Mutating a minibinder against Olsenella GreA

The target is GreA, a bacterial transcription elongation factor, from Olsenella; the sequence may cover just one domain. The site spans a helical face around target Q62, L66 and E69 and a neighbouring region of strands and loops that includes E103, V115, I120 and P144.

Target: MENVEPDVNIMSKASYKRLEERLAQLEDVERPKIVAEIQRAREHGDLSENSEYDAAREAQRQNESLISELRSQLANARIIEGNADAVSLDDEVELEDGAGERETITIVSTAEVDVLENRISNASPLGAALFNHSVGDTVSYVMPSGKRESVKIVSIKHRDQGDDRSL

Starting binder, with 78 residues and three helices: PPEPFRKPLGIPRGLKENIRRVAEKGDISEESAREFEELLADYKEWLLWFGASPTQAQVIVDRLRTERKLPVDAVRRQ

Computed backbone of the complex, before any changes:
């Protein structure tokens, strides 16, 4: 097992590029948009009771926090290559539980987690359990409830197209 | 589908429905607020379990909280 230094973030080459584009979106599009929203809210009178102003200021704080974190993740990123024989970053993994129910998930970097799209990080309990395993392997993981569950890897689809429309 | 993908999908829907009831029906009761905060706490737990960073999870939660606050404040101004 290779040592990972504090603050090192592994990711695919495609993920790094997507995060650079996301950072540019936050800095070049969202930041100016939020500044405009703050200005518009100021034109509505008493700022001490202006919920639109409060919301715009909160959006500003949130956007700056995301920018700061994303800059740190990119500065500390380590690009890894995929593995044709095992689960790795950006892979779509089909899973089957003991009841025969199936679900497809995508293993992503921490910054790309998305519950609605079944994108889990390689550092999550399930993602870590799957990483470097092959089709036919059964892995176990701990649910938020504390219960241990198992799933079988049915198939692995490596992303080989470089689709820039992600997100 | 396995439980970790079935259960958390319903939480965003419940959060949005709670917000809609505030906006459409003025539902700003203590029970409505408690329901929202309980769903929000559950959602944050699932975000962290999926491996979102604490910063990312908190931003998502705070955005949803703000999304509800706007219509709550509008109802109170009436």
């Amino acid at each position: 097992m290779e040592n990972v230094e504090p603050d090192v973030n592994i990711m695919s080459k495609a993920s790094y590029k997507r995060l650079e584009e996301r950072l540019a979106q936050l800095e070049d599009v969202e930041r100016p948009k939020i500044v405009a929203e703050i200005q518009r809210a100021r034109e509505h009178g008493d700022l001490s009771e202006n919920s639109e102003y409060d919301a715009a200021r909160e959006a500003q704080r949130q956007n700056e926090s995301l920018i700061s974190e994303l800059r740190s993740q990119l500065a500390n990123a380590r690009i890894i290559e995929g593995n044709a024989d095992a689960v790795s970053l950006d892979d779509e993994v089909e899973l089957e539980d003991g009841a025969g129910e199936r679900e497809t998930i995508t293993i992503v970097s921490t910054a790309e987690v998305d519950v609605l799209e079944n994108r889990i990080s390689n550092a999550s309990p399930l993602g870590a359990a799957l990483f470097n395993h092959s089709v036919g392997d059964t892995v176990s993981y701990v649910m938020p409830s504390g219960k241990r569950e198992s799933v079988k890897i049915v198939s692995i689809k490596h992303r080989d197209q470089g689709d820039d429309r992600s997100l | 589908p396995p439980e970790p993908f079935r259960k958390p999908l319903g939480i965003p829907r419940g959060l949005k429905e709670n917000i809609r009831r505030v906006a459409e029906k003025g539902d700003i009761s203590e029970e409505s607020a408690r329901e929202f905060e309980e769903l929000l706490a559950d959602y944050k737990e699932w975000l962290l379990w999926f491996g979102a960073s604490p910063t990312q999870a908190q931003v998502i939660v705070d955005r949803l909280r703000t999304e509800r606050k706007l219509p709550v404040d509008a109802v109170r101004r009436q």

All structures and effects here are computed, and none rests on a binding measurement. Mutations always refer to the binder, and each variant is compared with the working design, initially the starting sequence.

1. P2I with Q56M comes out level in the prediction. In helix 3, M56 trades a hydrogen bond to the backbone of target A111 for packing against L66, E69 and A111. The binder shifts, and I2 loses proline's contacts with target D97, E101 and E103, so gains and losses may cancel. Neither mutation is kept.

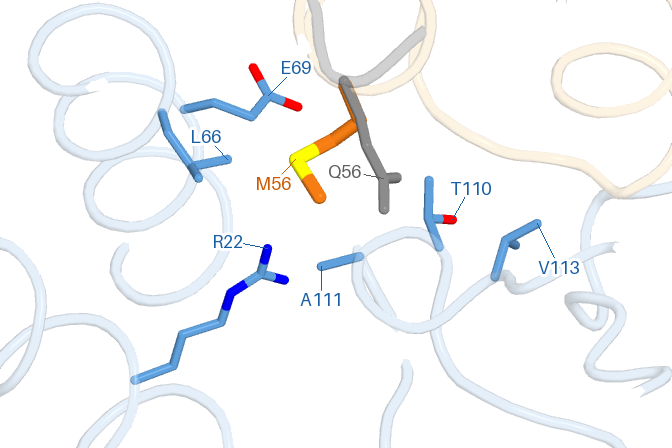
Q56M near target L66, E69 and A111, with the old side chain gray, the new one orange and target residues blue. Only one of the repeated predictions is pictured each time, with dashes for its possible hydrogen bonds; the text goes by what most predictions agree on, which may be fewer bonds.

2. E45D with R63Y is inferior by the score. The shorter D45 in helix 2 no longer reaches target P144, and Y63 in helix 3 gives up arginine's hydrogen bond to target Q62. The pose also moves, and either loss could contribute.

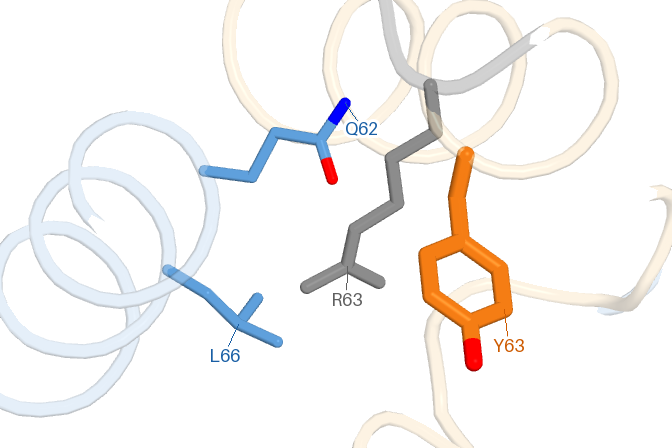
R63Y beside target Q62 and L66.

3. For F5L with D62T, the predicted effect is neutral. In a shifted pose, L5 in helix 1 leaves the patch of target E103, I105, N118 and L126. T62 removes a negative charge near target E58 and hydrogen-bonds to Q62, which may compensate. The working design stays unchanged.

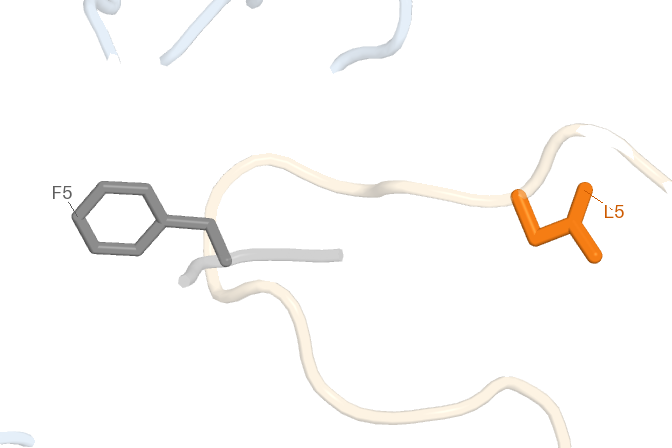
F5L, with the old binder laid onto the new pose and no target residue close enough to draw.

4. G51A with R77N comes out far behind. Binder G51, in the loop between helices 2 and 3, originally grazes target T110, V113, S121 and S124, while R77 just brushes target S51. The variant cannot be placed reliably. Possibly the loop needs glycine's small size or backbone freedom.

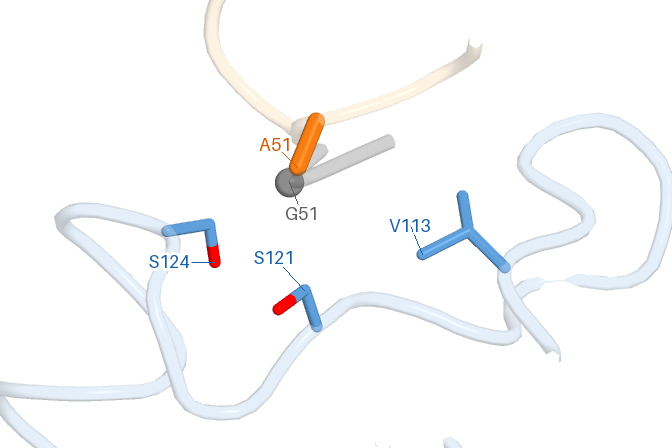
G51A among target V113, S121 and S124.

5. The predicted effect of W49D with F50Y, both in helix 2, is strongly negative. D49 loses tryptophan's contacts with target P125, L126, Y141, M143 and P144, and its hydrogen bond to the V142 backbone. As the binder shifts, Y50 moves from target V115, I120 and S121 to P125 and V142. A small charged group is probably a poor replacement on this largely nonpolar surface, though both mutations may matter.

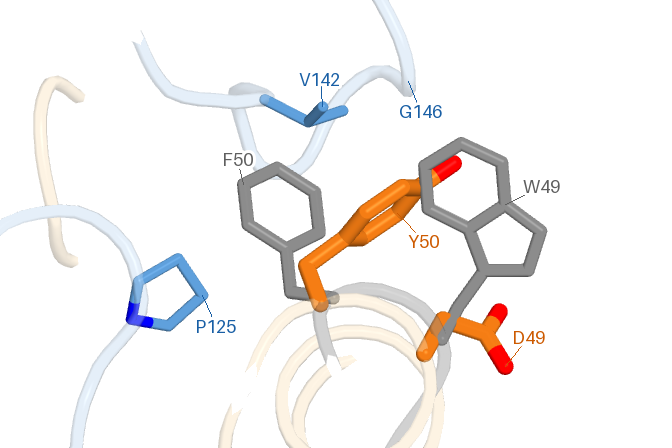
F50Y and W49D near target P125 and V142, with the old binder laid onto the new pose.

6. F5W with G51L is far inferior by the score. No dependable binding pose emerges, so new contacts cannot be read. Tryptophan may crowd the patch around target I105 and L126, or leucine may disrupt the loop at binder position 51.

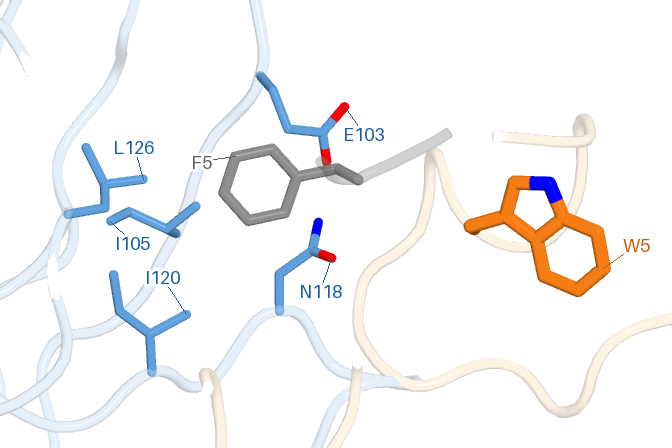
F5W near target I105, N118 and L126, with the variant laid onto the earlier pose.

7. Combining F5L with A52Q gives a large negative predicted effect. The binder's placement becomes uncertain. Since F5L appears in variant 3 without a net penalty, suspicion falls on the loop, where a longer polar glutamine replaces an alanine resting against target V113.

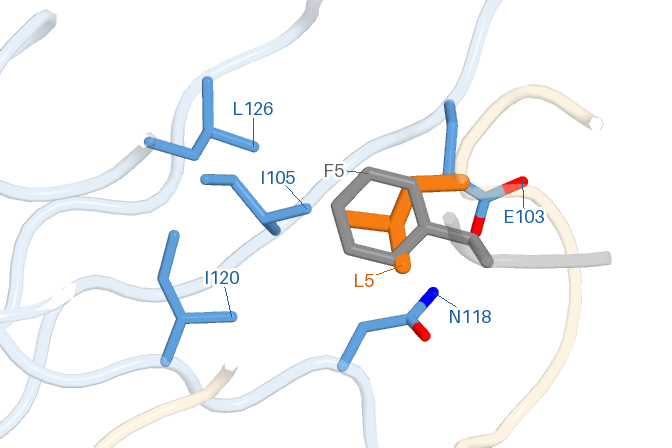
F5L near target I105, I120 and L126, with the variant laid onto the earlier pose.

8. E45W with L70T comes out behind. W45 still meets target P144 but finds no new partner. In helix 3, the shorter T70 loses leucine's contacts with target S51 and A55, and binder W49 also slips off target L126. The lost packing plausibly explains the drop.

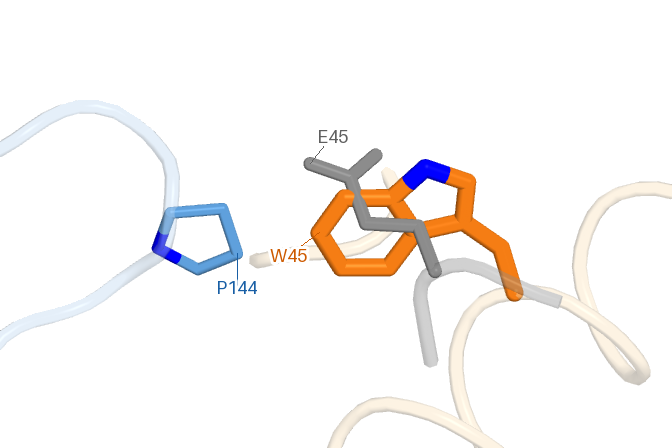
E45W beside target P144.

9. G51E with T55Q falls far behind in the prediction. Binder T55 originally lies against target S65 and E69, but the variant's pose is too uncertain to interpret. Alanine, leucine and glutamate at position 51 all accompany large drops, suggesting a need for glycine, although each comes with another mutation.

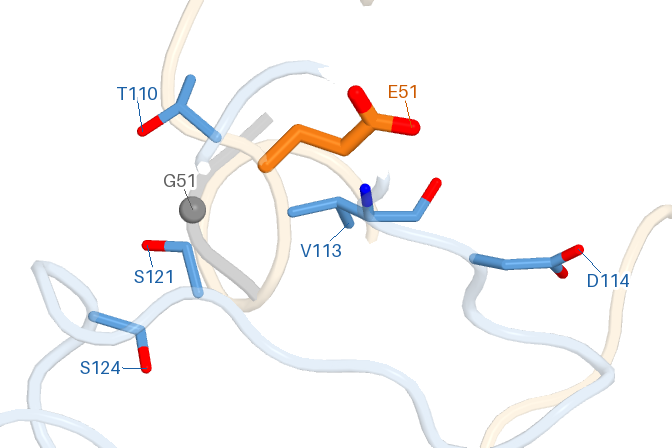
G51E near target T110, V113 and S121, with the variant laid onto the earlier pose.

10. For L9M with F50L, the predicted effect is strongly negative. M9 in helix 1 loses target L116, and binder A52 loses target V113. L50 keeps phenylalanine's contacts with target V115 and I120 and its backbone hydrogen bond to S121. Leucine may fill the space less well, but the contacts hardly explain so large a drop.

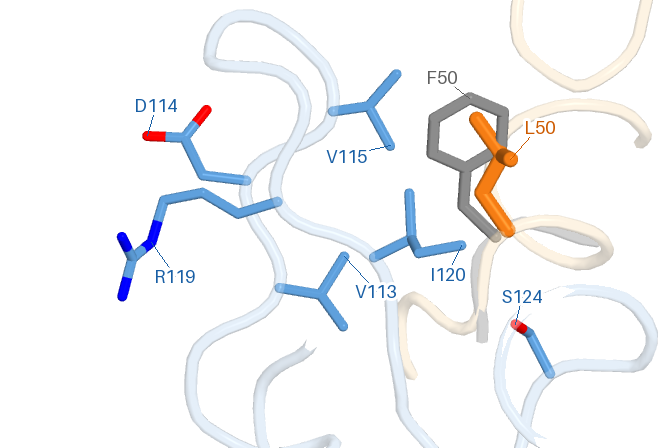
F50L near target V115 and I120.

11. G14R with Q56M is superior by the score. M56 again exchanges its hydrogen bond for packing against target L66, E69 and A111. Nearby, binder G51 and S53 gain backbone hydrogen bonds to target S121 and T110, although a few contacts fade elsewhere. Position 14 has no lasting target contact before or after, but arginine may stabilize helix 1 better than glycine. Credit cannot be divided, and both mutations enter the working design.

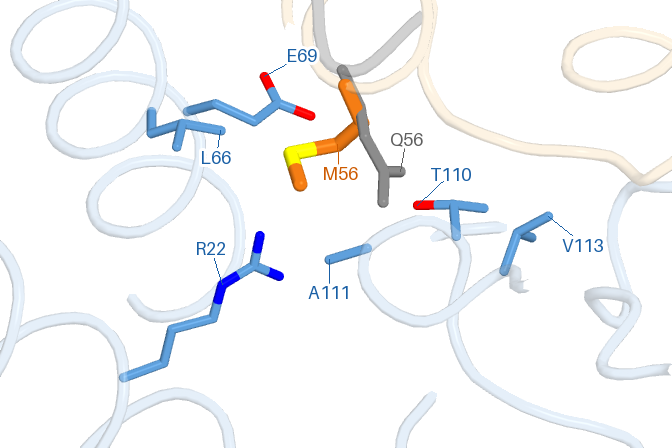
Q56M near target L66, E69, T110 and A111.

12. P8V with F36M comes out behind the new working design. In helix 1, position 8 moves from target V115 to D97, E101, R102 and E103, while binder F5 loses target I105 and L126. Position 36 in helix 2 stays off the interface. The shift seems to exchange useful nonpolar packing for a more charged surface.

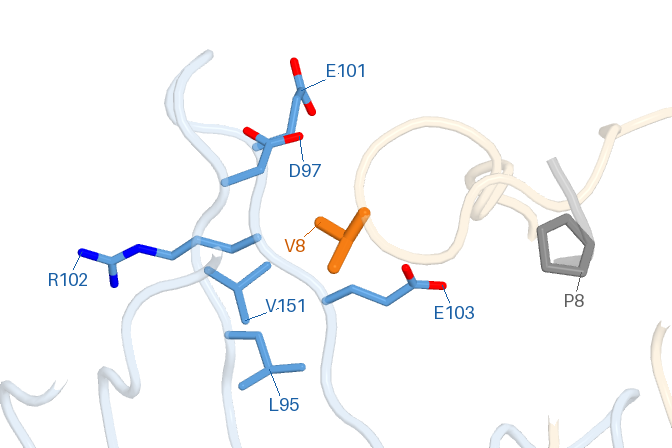
P8V near target D97, E101, R102 and E103, with the old binder laid onto the new pose.

13. The predicted effect of E3K with Y43E is negative. K3 in helix 1 loses target M143, while E43 in helix 2 still touches target V115, now putting a charge against a nonpolar side chain. The pose shifts and binder F5 loses target E103 and I105, which may add to the cost.

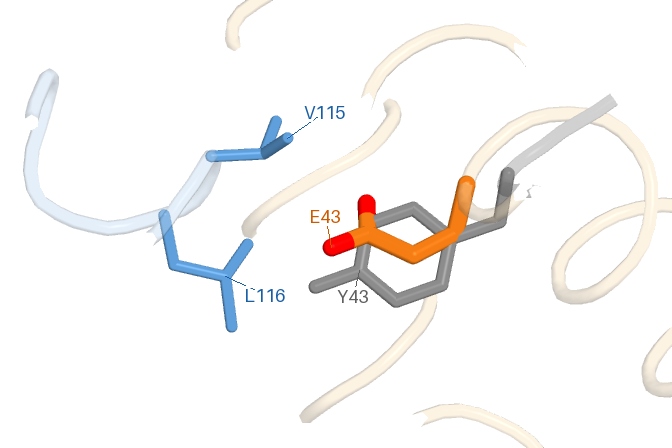
Y43E beside target V115 and L116.

14. W46Y with T55V is about equal by the score. Y46 in helix 2 keeps target P144, and V55 in helix 3 keeps target S65 and E69. Similar shapes appear sufficient here, but neither mutation is carried forward.

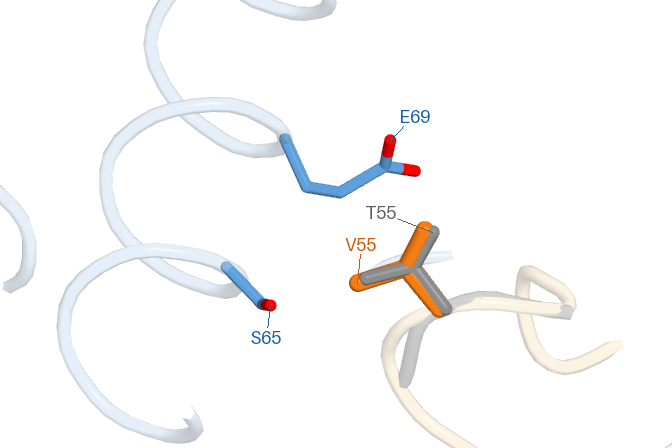
T55V beside target S65 and E69.

15. E45P with D62E comes out behind. P45 loses a faint contact with target P144, and E62 loses its hydrogen bond to target Q62 while staying near the like-charged E58. The binder loop's backbone bonds to target S121 and T110 also disappear, perhaps because proline distorts helix 2.

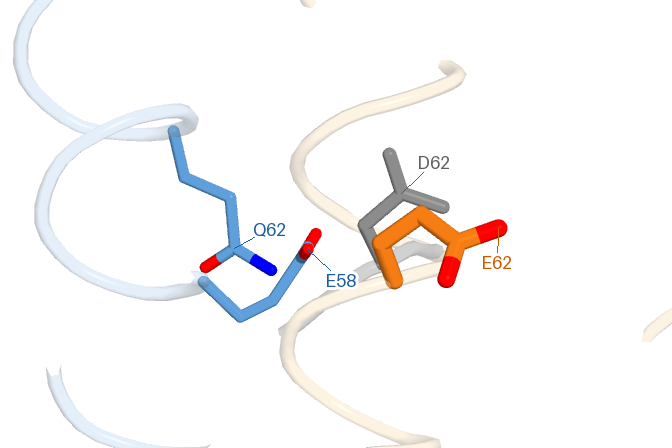
D62E near target E58 and Q62.

16. For P2I with P12H, the predicted effect is positive. In the N-terminal loop, P2 touches only target E103, whereas I2 lies along L95, D97, E101, R102 and E103. It also makes a backbone hydrogen bond to E103, plausibly using the amide hydrogen that proline lacks. H12 in helix 1 keeps target L116. I2 makes no such contacts in variant 1, so its value probably depends on the surrounding sequence and pose. Both mutations join the working design.

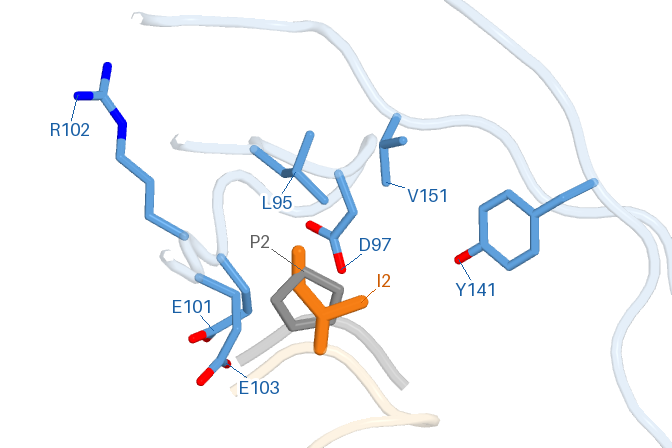
P2I near target L95, D97, E101, R102 and E103.

17. F50W with R63W comes out level. W50 retains phenylalanine's contacts and adds target D114, N118 and R119, while W63 keeps a hydrogen bond to target Q62 and reaches L66. However, binder F5, L9 and L47 lose target N118, L116 and V115, respectively, possibly offsetting the gains. Neither mutation is kept.

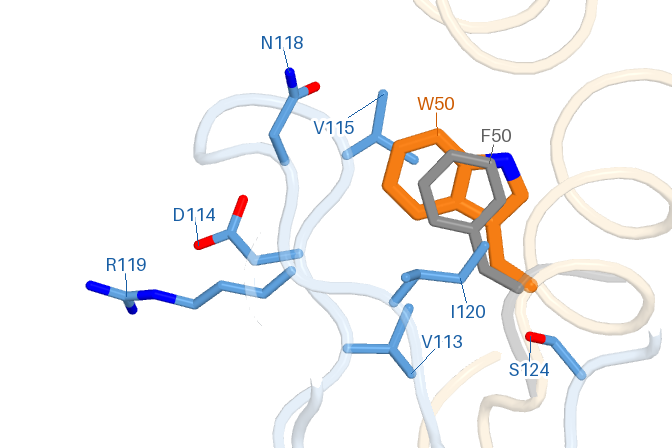
F50W near target V113, V115, N118 and I120.

The best design is variant 16, carrying P2I, P12H, G14R and Q56M. It is far superior to the start by the score, with a confidently predicted interface.

Final binder: PIEPFRKPLGIHRRLKENIRRVAEKGDISEESAREFEELLADYKEWLLWFGASPTMAQVIVDRLRTERKLPVDAVRRQ

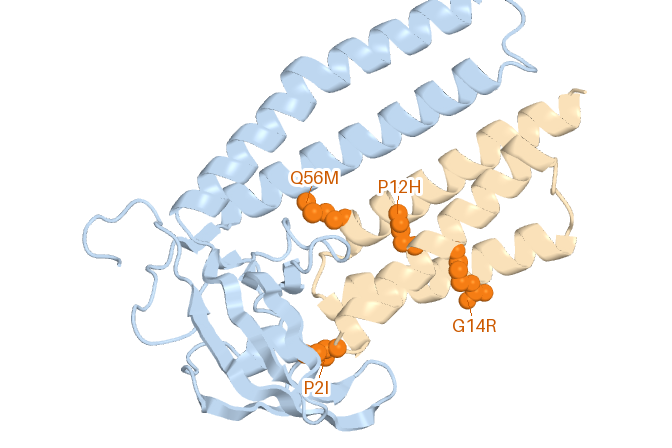
The final complex, with the target pale blue, the binder pale orange and side chains that differ from the start as orange spheres.

So what does this target want? With every mutation tested in a pair, the lessons are inferences. The predictions favor aromatic binder residues at the centre: W49 against target P125, L126 and Y141 to P144, and phenylalanine or tryptophan at 50 against V115 and I120. They favor a compact G51 and A52 loop, with backbone bonds from G51 and S53 to target S121 and T110.

On the flanks, the predictions favor nonpolar side chains: M56 against target L66 and A111, L70 against A55, L9 against L116, and I2 along the strand at E103. Binder positions 46 and 55 seem to accept similar shapes. They disfavor enlarging residues 51 or 52, putting acids at 43 or 49, shrinking 50 or 70, and introducing proline at 45. Added bulk alone brings no predicted gain when contacts are lost elsewhere.